# A nanobody against the MPN domain of PFLU_5982, substitution by substitution

A tyrosine projecting from a helix was the landmark of this site on the MPN domain of UPF0758 protein PFLU_5982, from Pseudomonas fluorescens. The binder set against it was a nanobody of 117 residues. Every structure here was computed, and every verdict on binding is a prediction from the modelled interface, not a measurement.

Target sequence: VLESPKAVRDYLKAMLRHEPHEIFGCLFLDSRHRVLGFEALSQGTIDAAMVYPRQVVKRALAYNAAALILCHNHPSGSLEPSAADRKLTKLLQKALEVVDVRVLDHIIVGDGDPLSMAEYGWL

Starting nanobody: QLQLVESGGGLVQAGGSMRLSCAASGSISNSLMGWHRQAPGKQRELVAAIFQEFTGYDDSVKGRFTISRDNTKNTVYLQMNSLKVEDTAVYYCARLDSVSPGGYHYWGQGTQVTVSS

A model of the two together, with the target as the first chain:
Amino acid sequence: VLESPKAVRDYLKAMLRHEPHEIFGCLFLDSRHRVLGFEALSQGTIDAAMVYPRQVVKRALAYNAAALILCHNHPSGSLEPSAADRKLTKLLQKALEVVDVRVLDHIIVGDGDPLSMAEYGWL
Amino acid sequence: QLQLVESGGGLVQAGGSMRLSCAASGSISNSLMGWHRQAPGKQRELVAAIFQEFTGYDDSVKGRFTISRDNTKNTVYLQMNSLKVEDTAVYYCARLDSVSPGGYHYWGQGTQVTVSS
């Protein structure tokens, strides 16, 4: 069995690296962190502000998720989380905590190895 | 338990085409699916991935390979065009199953693709 943290970053990089617009997605997980599904929740614009907590909560509940991983790409290639990225991550974390869904990480895809916000202390 | 069975491999001349299939025993509509390959003496690497309407490719195959799926048949495909000798490898279908350390993919048995000059 291969370790999944590198595997998930490889998959997300393959999927999102070359998208011309910001795509915001969620990987939904059960209580043992097995993959229940993945969804792109915002796409087709450069403004990731179209991600609403109620939408993420609705989908998490539909999957009966216990946890999730957030992701998005920066078409510019930058791996650095913006202030807006950090604020959105905190907001989603708070909203999901209310319904007992843990946000495990937020993965930023750009040029190079994807950045884990959790590894850098933003979660 | 999900099972994945690859088919379609074989010998092909450089410049040729080949289509691999991966039949799943259950639904794959919300799954992160991928094709990996392992060439002699090299580590297994992800070459293509698909979820929902999104597809992605390793740079070495972009423009030549196309991943697709048919949810009604629970099958993932890899169309490989303009094959090169360096594409020779065992190709594995996989579903990312867990994201925990020590987690795993579900893997098929693999299918050999050999590209001759």
């Amino acid at each position: 069995v291969l370790e999944s943290p590198k595997a998930v970053r490889d998959y997300l990089k393959a999927m999102l690296r070359h998208e011309p617009h910001e795509i915001f997605g969620c990987l939904f997980l059960d209580s043992r962190h097995r993959v229940l599904g993945f969804e792109a929740l915002s796409q087709g614009t450069i403004d990731a502000a179209m991600v609403y907590p109620r939408q993420v909560v609705k989908r998490a509940l539909a999957y009966n998720a216990a946890a999730l991983i957030l992701c998005h790409n920066h078409p510019s290639g930058s791996l650095e989380p913006s202030a807006a990225d950090r604020k959105l991550t905190k907001l989603l974390q708070k909203a999901l905590e209310v319904v007992d869904v843990r946000v495990l990480d937020h993965i930023i895809v750009g040029d190079g190895d994807p950045l884990s916000m959790a590894e850098y202390g933003w979660l | 338990q999900l099972q994945l069975v690859e088919s379609g491999g074989g010998l092909v001349q450089a410049g040729g085409s080949m289509r691999l299939s991966c039949a799943a025993s259950g639904s794959i509509s919300n799954s992160l699916m991928g094709w990996h390959r392992q060439a002699p003496g090299k580590q297994r690497e992800l070459v293509a991935a698909i979820f929902q309407e999104f597809t992605g490719y390793d740079d070495s195959v972009k423009g030549r390979f196309t991943i697709s799926r048919d949810n009604t048949k629970n099958t993932v495909y890899l169309q490989m065009n303009s094959l090169k000798v360096e594409d020779t490898a065992v190709y594995y279908c996989a579903r990312l199953d867990s994201v925990s350390p020590g987690g795993y993919h579900y893997w098929g048995q693999g299918t050999q693709v050999t590209v001759s000059s």

Numbering runs sequentially along each chain and follows no antibody scheme. At the start, the tyrosine, target Y11, was surrounded by binder L32, H36, L46, A49, L96 and H105. The binder's CDR3 ran along target H33 to V35, while CDR2 lay against target F38 and A40. Each trial made substitutions in the template, meaning the best binder up to that point, and was judged against it.

## Trial 1: Positions 97 and 98

The variant with D to P at position 97 and S to D at position 98 lost predicted affinity. Binder D97 had formed a main-chain hydrogen bond with target V35, and binder S98 had bonded to the backbone of target H33. The proline only grazed target A7, the aspartate rested against target R34, and binder S100 lost its hydrogen bond to target H33. The loop's pairing had probably loosened, though neither substitution could be blamed alone. The starting design remained the template.

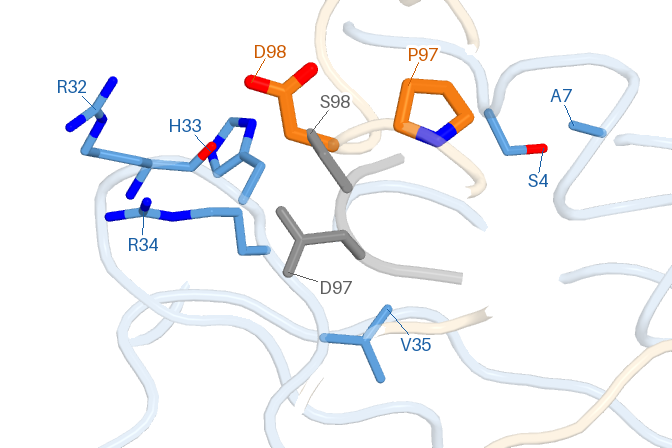
D to P at position 97 and S to D at position 98 near target A7, H33, R34 and V35, with old side chains gray, new ones orange and target residues blue. Throughout, dashed lines are the polar contacts of just the one model drawn; the discussion ignores those that don't recur across predictions.

## Trial 2: Position 52

Modelled with the target, the variant with Q to W at position 52 seemed a far weaker binder. The glutamine had hydrogen bonded to the backbone of target F38, but with tryptophan the nanobody could not be placed reliably. I suspect the rigid indole was hard to accommodate beside that strand.

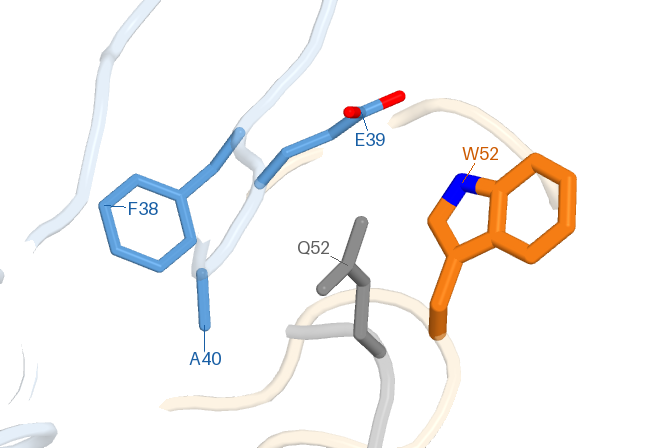
Q to W at position 52, beside target F38, E39 and A40.

## Trial 3: Position 98

After S to P at position 98, predicted affinity fell sharply relative to the template. The serine had bonded to the backbone of target H33, and the variant gave no trustworthy complex. Proline removes the hydroxyl and the amide hydrogen and restricts the main chain, any of which might have upset this stretch of CDR3.

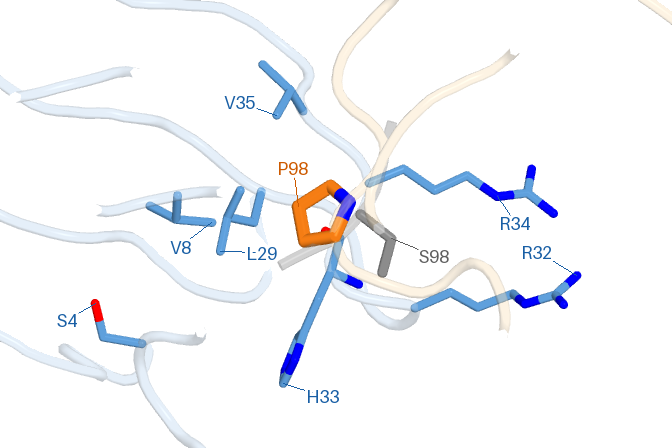
S to P at position 98, with target V8, L29 and R32 through V35.

## Trial 4: Position 52

Q to S at position 52 appeared to have little effect on predicted binding. The glutamine's hydrogen bond to the backbone of target F38 disappeared, and the shorter serine found no lasting partner. That bond therefore looked dispensable. The template kept its glutamine.

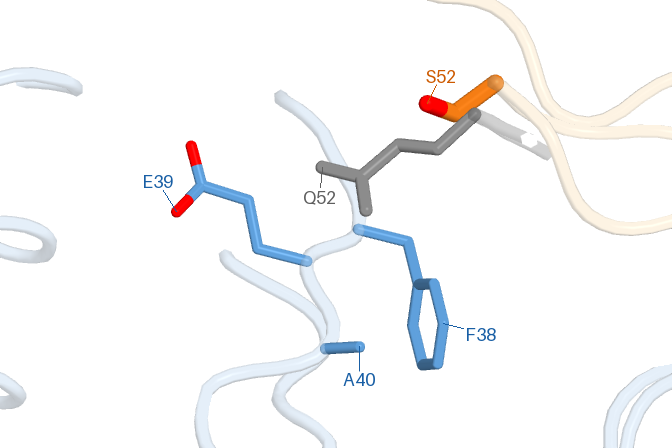
Q to S at position 52, next to target F38, E39 and A40.

## Trial 5: Position 49

As I read the prediction, A to L at position 49 was a loss for binding. The alanine had sat against target Y11, and leucine kept that contact while also reaching target A14. Elsewhere, however, binder L96 left target V8, and binder S98 lost its bond to the backbone of target H33. Extra bulk against the helix may have shifted the nanobody enough to disturb CDR3.

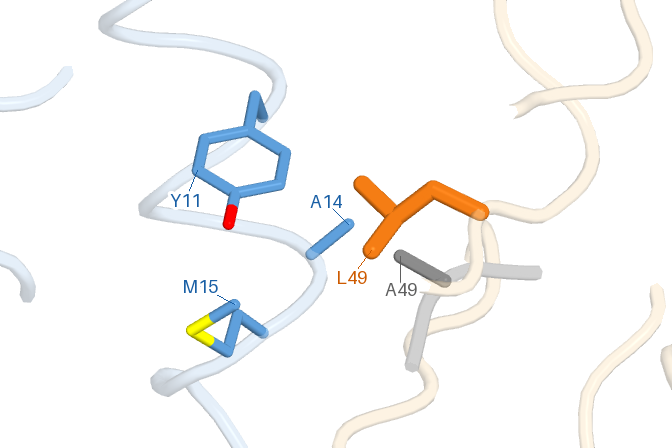
A to L at position 49, facing target Y11, A14 and M15.

## Trial 6: Positions 54 and 56

With F to E at position 54 and G to Y at position 56, the variant was predicted to be a much weaker binder than the template. Binder F54 had lain against target I23 and A40, while binder G56 just brushed target A14 and M15. No dependable arrangement emerged for the variant. A tyrosine may have crowded the helix, but its effect could not be separated from the glutamate's.

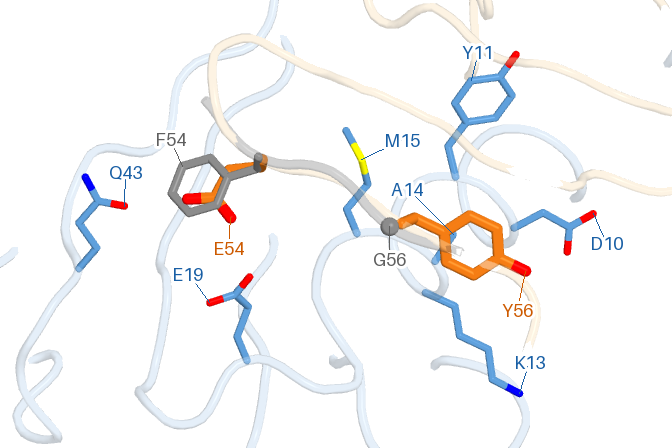
F to E at position 54 and G to Y at position 56, laid onto the template's pose near target Y11, A14, M15 and E19.

## Trial 7: Position 56

The variant with G to L at position 56 lost a great deal of predicted affinity. Glycine had only skimmed target A14 and M15, yet replacing it was enough to leave the complex unresolved in the model. Its light contact probably marked a close approach to the helix, with no room for a large side chain.

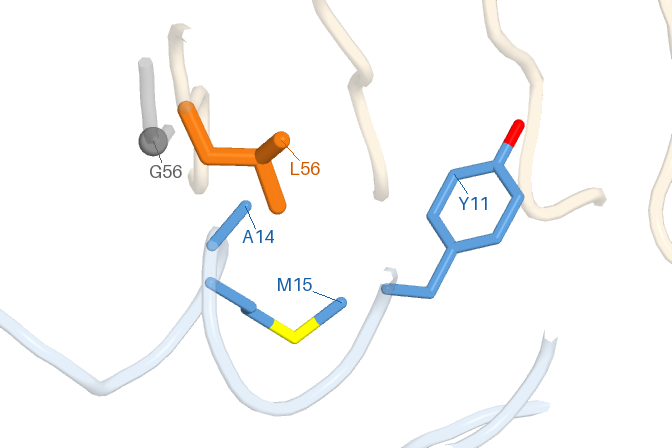
G to L at position 56, alongside target Y11, A14 and M15.

## Trial 8: Positions 52 and 54

In the modelled complex, the variant with Q to R at position 52 and F to R at position 54 seemed a stronger binder. Binder R52 gave up the bond to target F38 and only brushed target E39 and Y63. Binder R54 traded the phenylalanine's contacts with target I23 and A40 for packing against target M15 and a salt bridge with target E19. Meanwhile binder S98 gained contact with target R34, and binder H36 lost its hydrogen bond to target Y11.

Arginine suits such a spot, offering an aliphatic stem to methionine and a positive tip to glutamate. That made position 54 a plausible contributor, although no variant isolated it. Both substitutions entered the template.

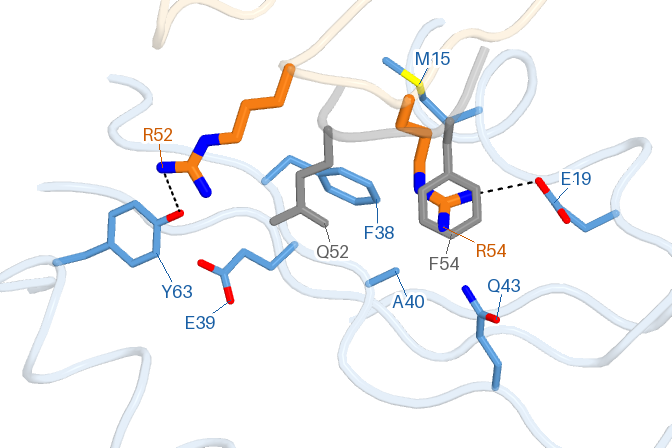
Q to R at position 52 and F to R at position 54, among target M15, E19, F38, E39 and Y63.

## Trial 9: Position 104

Following Y to F at position 104, predicted affinity stayed about level with the new template's. Neither ring made persistent contact with the target, so the hydroxyl presumably had little to contribute. The tyrosine was retained.

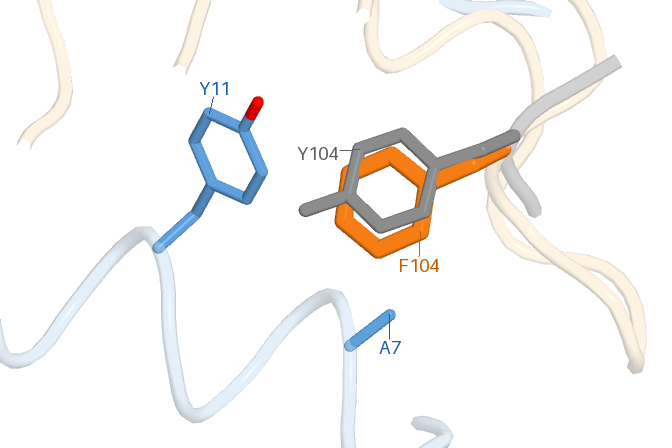
Y to F at position 104, shown with target A7 and Y11.

## Trial 10: Positions 56 and 98

G to L at position 56 with S to T at position 98 appeared to impair predicted binding severely. The glycine had lain close to target A14 and M15, and the serine had engaged target H33 and R34. The variant's placement was too uncertain to assign contacts. Since the leucine alone had done similar damage in trial 7, this result said little about threonine.

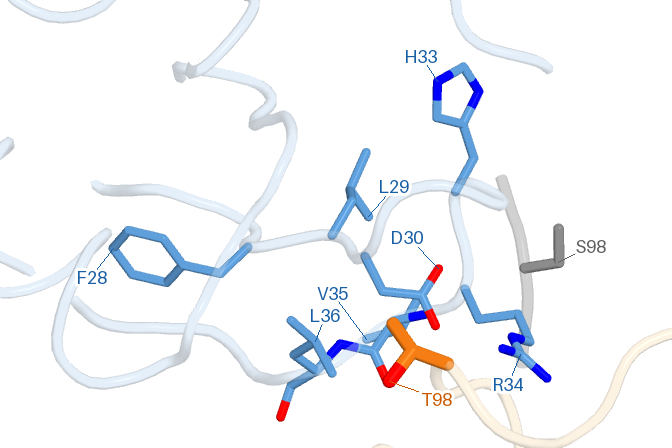
S to T at position 98, superposed on the template's pose near target L29, H33, R34 and V35.

## Trial 11: Position 96

To my eye, L to W at position 96 was a loss for modelled binding. Leucine had touched target Y11 and V35, and tryptophan added target A7, V8 and L27. But binder G34 lost its backbone hydrogen bond to target Y11, binder H36 came off that ring, and binder S98 left target R34. The indole seemingly won its contacts by displacing other parts of the interface.

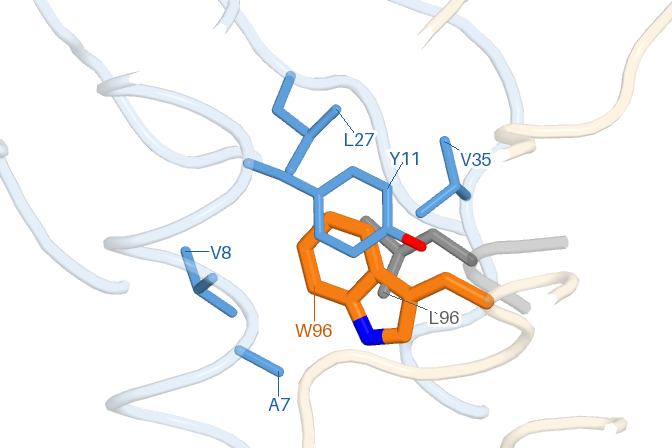
L to W at position 96, amid target A7, V8, Y11, L27 and V35.

## Trial 12: Positions 34 and 56

Carrying G to W at position 34 and G to I at position 56, the variant was computed to be a far weaker binder than the template. The backbone of binder G34 had bonded to target Y11, and binder G56 had skimmed target A14 and M15. No credible binding geometry remained. Either large side chain could have obstructed the approach to the helix.

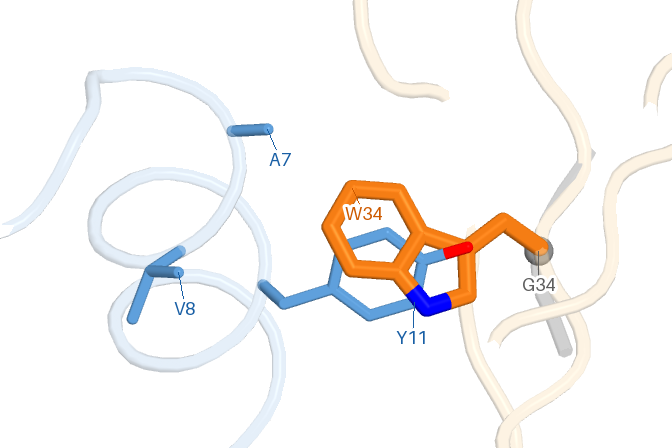
G to W at position 34, laid onto the template's pose beside target A7, V8 and Y11.

## Trial 13: Positions 56 and 97

The variant with G to F at position 56 and D to W at position 97 suffered a large loss of predicted affinity. The glycine had sat near target A14 and M15, and the aspartate's main chain had paired with target V35. The model could not place the variant with confidence. Bulk at position 56 was again a sufficient explanation, leaving the tryptophan's part unknown.

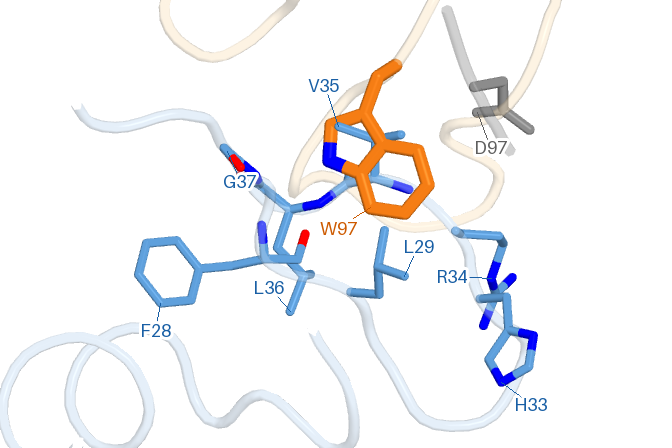
D to W at position 97, overlaid on the template's pose along target H33 through G37.

## Trial 14: Positions 96 and 97

Modelled on the target, the variant with L to V at position 96 and D to Y at position 97 seemed a weaker binder. Where leucine had reached both target Y11 and V35, valine scarcely met the latter. The new tyrosine kept the main-chain bond to target V35 and leaned on target R34, which binder S98 no longer touched. Valine may have been too short, though the tyrosine could have shared the blame.

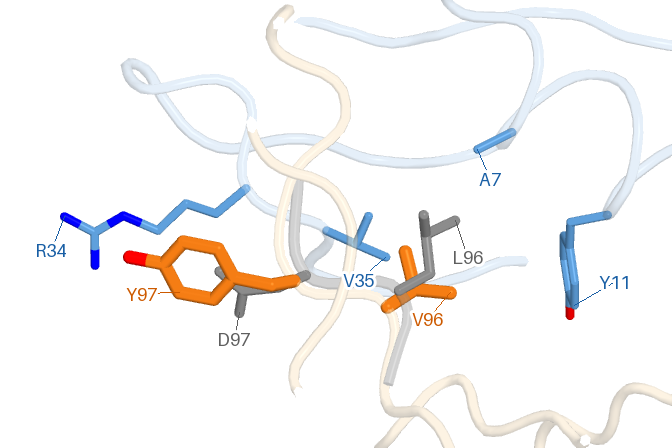
L to V at position 96 and D to Y at position 97, with target A7, Y11, R34 and V35.

## Trial 15: Positions 32 and 49

After L to V at position 32 and A to F at position 49, computed affinity dropped far below the template's. Both positions stayed on target Y11, with valine adding target V35 and phenylalanine adding target A14 and M15. Binder H105 gained a hydrogen bond to target Y11 as binder G34 lost its own. Binder R54 also lost its salt bridge to target E19, and binder L96 left target V35. As in trial 5, bulk at position 49 may have pried the surfaces apart, though here it was not tested alone.

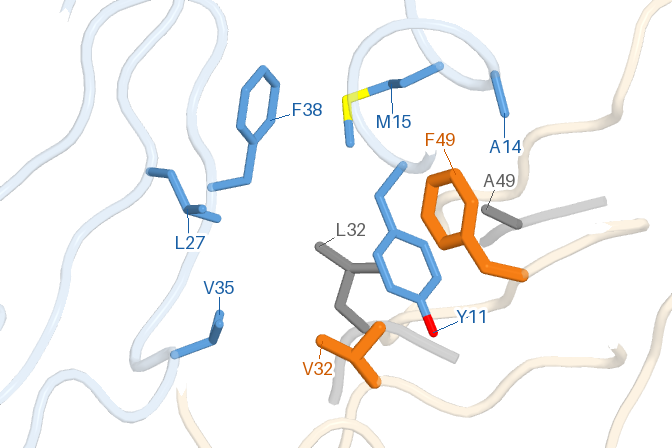
L to V at position 32 and A to F at position 49, around target Y11, A14, M15 and V35.

## Trial 16: Position 34

G to P at position 34 appeared to impair modelled binding greatly. Glycine's backbone hydrogen bond to target Y11 gave way to contact through the proline ring. Binder L32 reached target V35, but binder H36, L96 and S98 parted from target Y11, V35 and R34, respectively. Such scattered losses suggested that proline had changed how the tyrosine was seated.

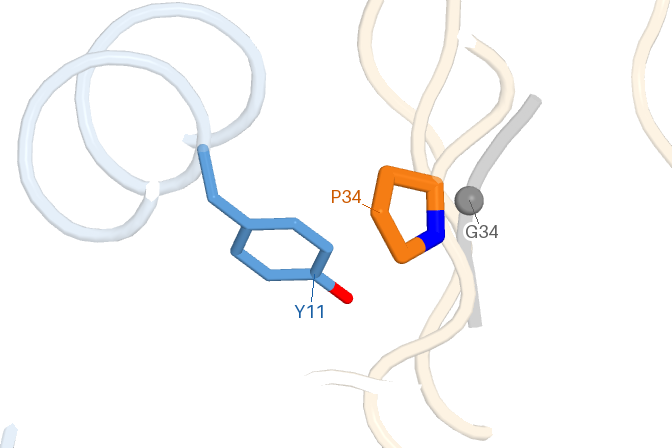
G to P at position 34, next to target Y11.

## Trial 17: Positions 32 and 104

By my reading, L to R at position 32 with Y to R at position 104 was a heavy loss for predicted binding. The leucine had rested on target Y11, whereas binder Y104 had no stable partner, and the variant yielded no convincing complex. Burying a charge beside target Y11 was a likely cost, but the two arginines were never tested separately.

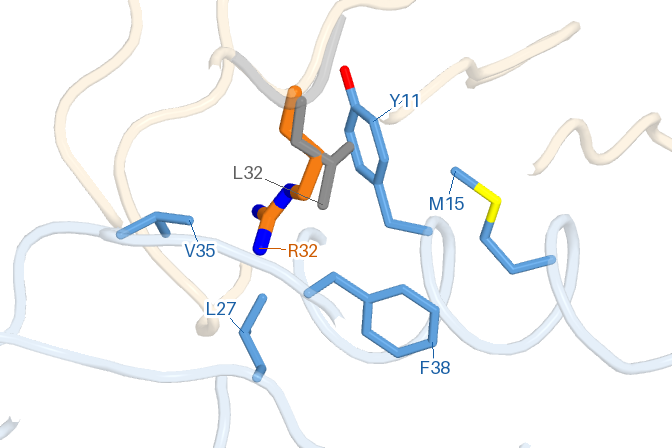
L to R at position 32, laid onto the template's pose among target Y11, M15, L27, V35 and F38.

## Trial 18: Position 97

With D to V at position 97, the variant was predicted to be a stronger binder than the template. The main-chain bond to target V35 persisted, and binder L32, D59 and S100 gained packing against target V35, H18 and H33, respectively. Binder G34 lost its bond to target Y11, and binder V99 left target I69.

The valine made no new contact of its own to explain the gain. Its preference for an extended backbone may have steadied the pairing with the target strand. The substitution was carried forward.

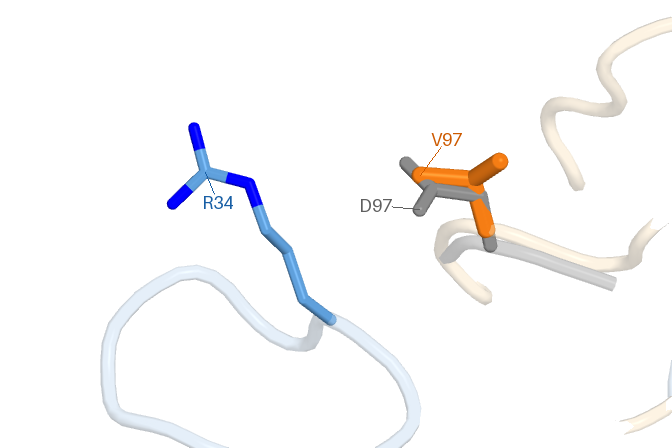
D to V at position 97, beside target R34.

## The resulting design

The best design overall carried Q to R at position 52, F to R at position 54 and D to V at position 97. It was predicted to bind far better than the starting nanobody, and its interface was modelled with confidence.

Final nanobody: QLQLVESGGGLVQAGGSMRLSCAASGSISNSLMGWHRQAPGKQRELVAAIFRERTGYDDSVKGRFTISRDNTKNTVYLQMNSLKVEDTAVYYCARLVSVSPGGYHYWGQGTQVTVSS

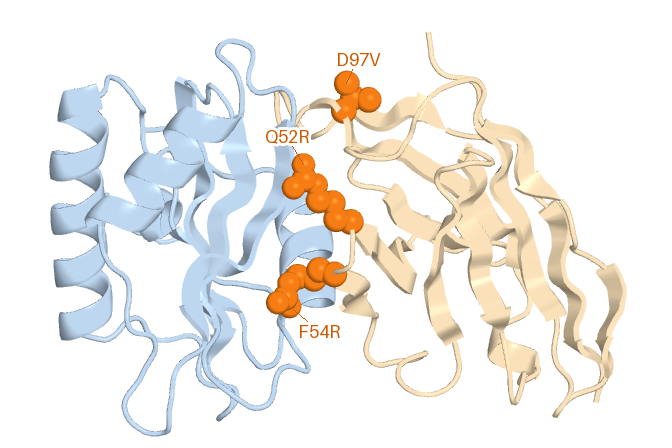
The whole final complex, with the target pale blue, the binder pale orange and the side chains that differ from the start as orange spheres.

## What this target wanted from a binder

The predictions favored a snug, largely nonpolar seat for target Y11, built from binder L32, H36, L46, A49, L96 and H105. They preferred glycine at binder position 34, alanine at 49 and leucine at 96. Larger residues at 49 and 96 touched more of the target, yet those variants lost contacts elsewhere and fared worse.

Along target H33 to V35, the predictions favored a CDR3 that paired through its main chain, with valines at positions 97 and 99 and hydrogen-bonding serines at 98 and 100. In CDR2 they favored the arginine pair, with binder R54 lying against target M15 and F38 and bridging to target E19. The case for binder R52 itself was less clear, since it ended up near the like charge of target R59.

Above all, the predictions argued against bulk at binder position 56, opposite target A14 and M15, where every variant that replaced glycine fared far worse. They also disfavored proline at 34 or 98 and tryptophan at 52. On this surface, expected affinity seemed to depend as much on keeping the close approaches small as on making new contacts.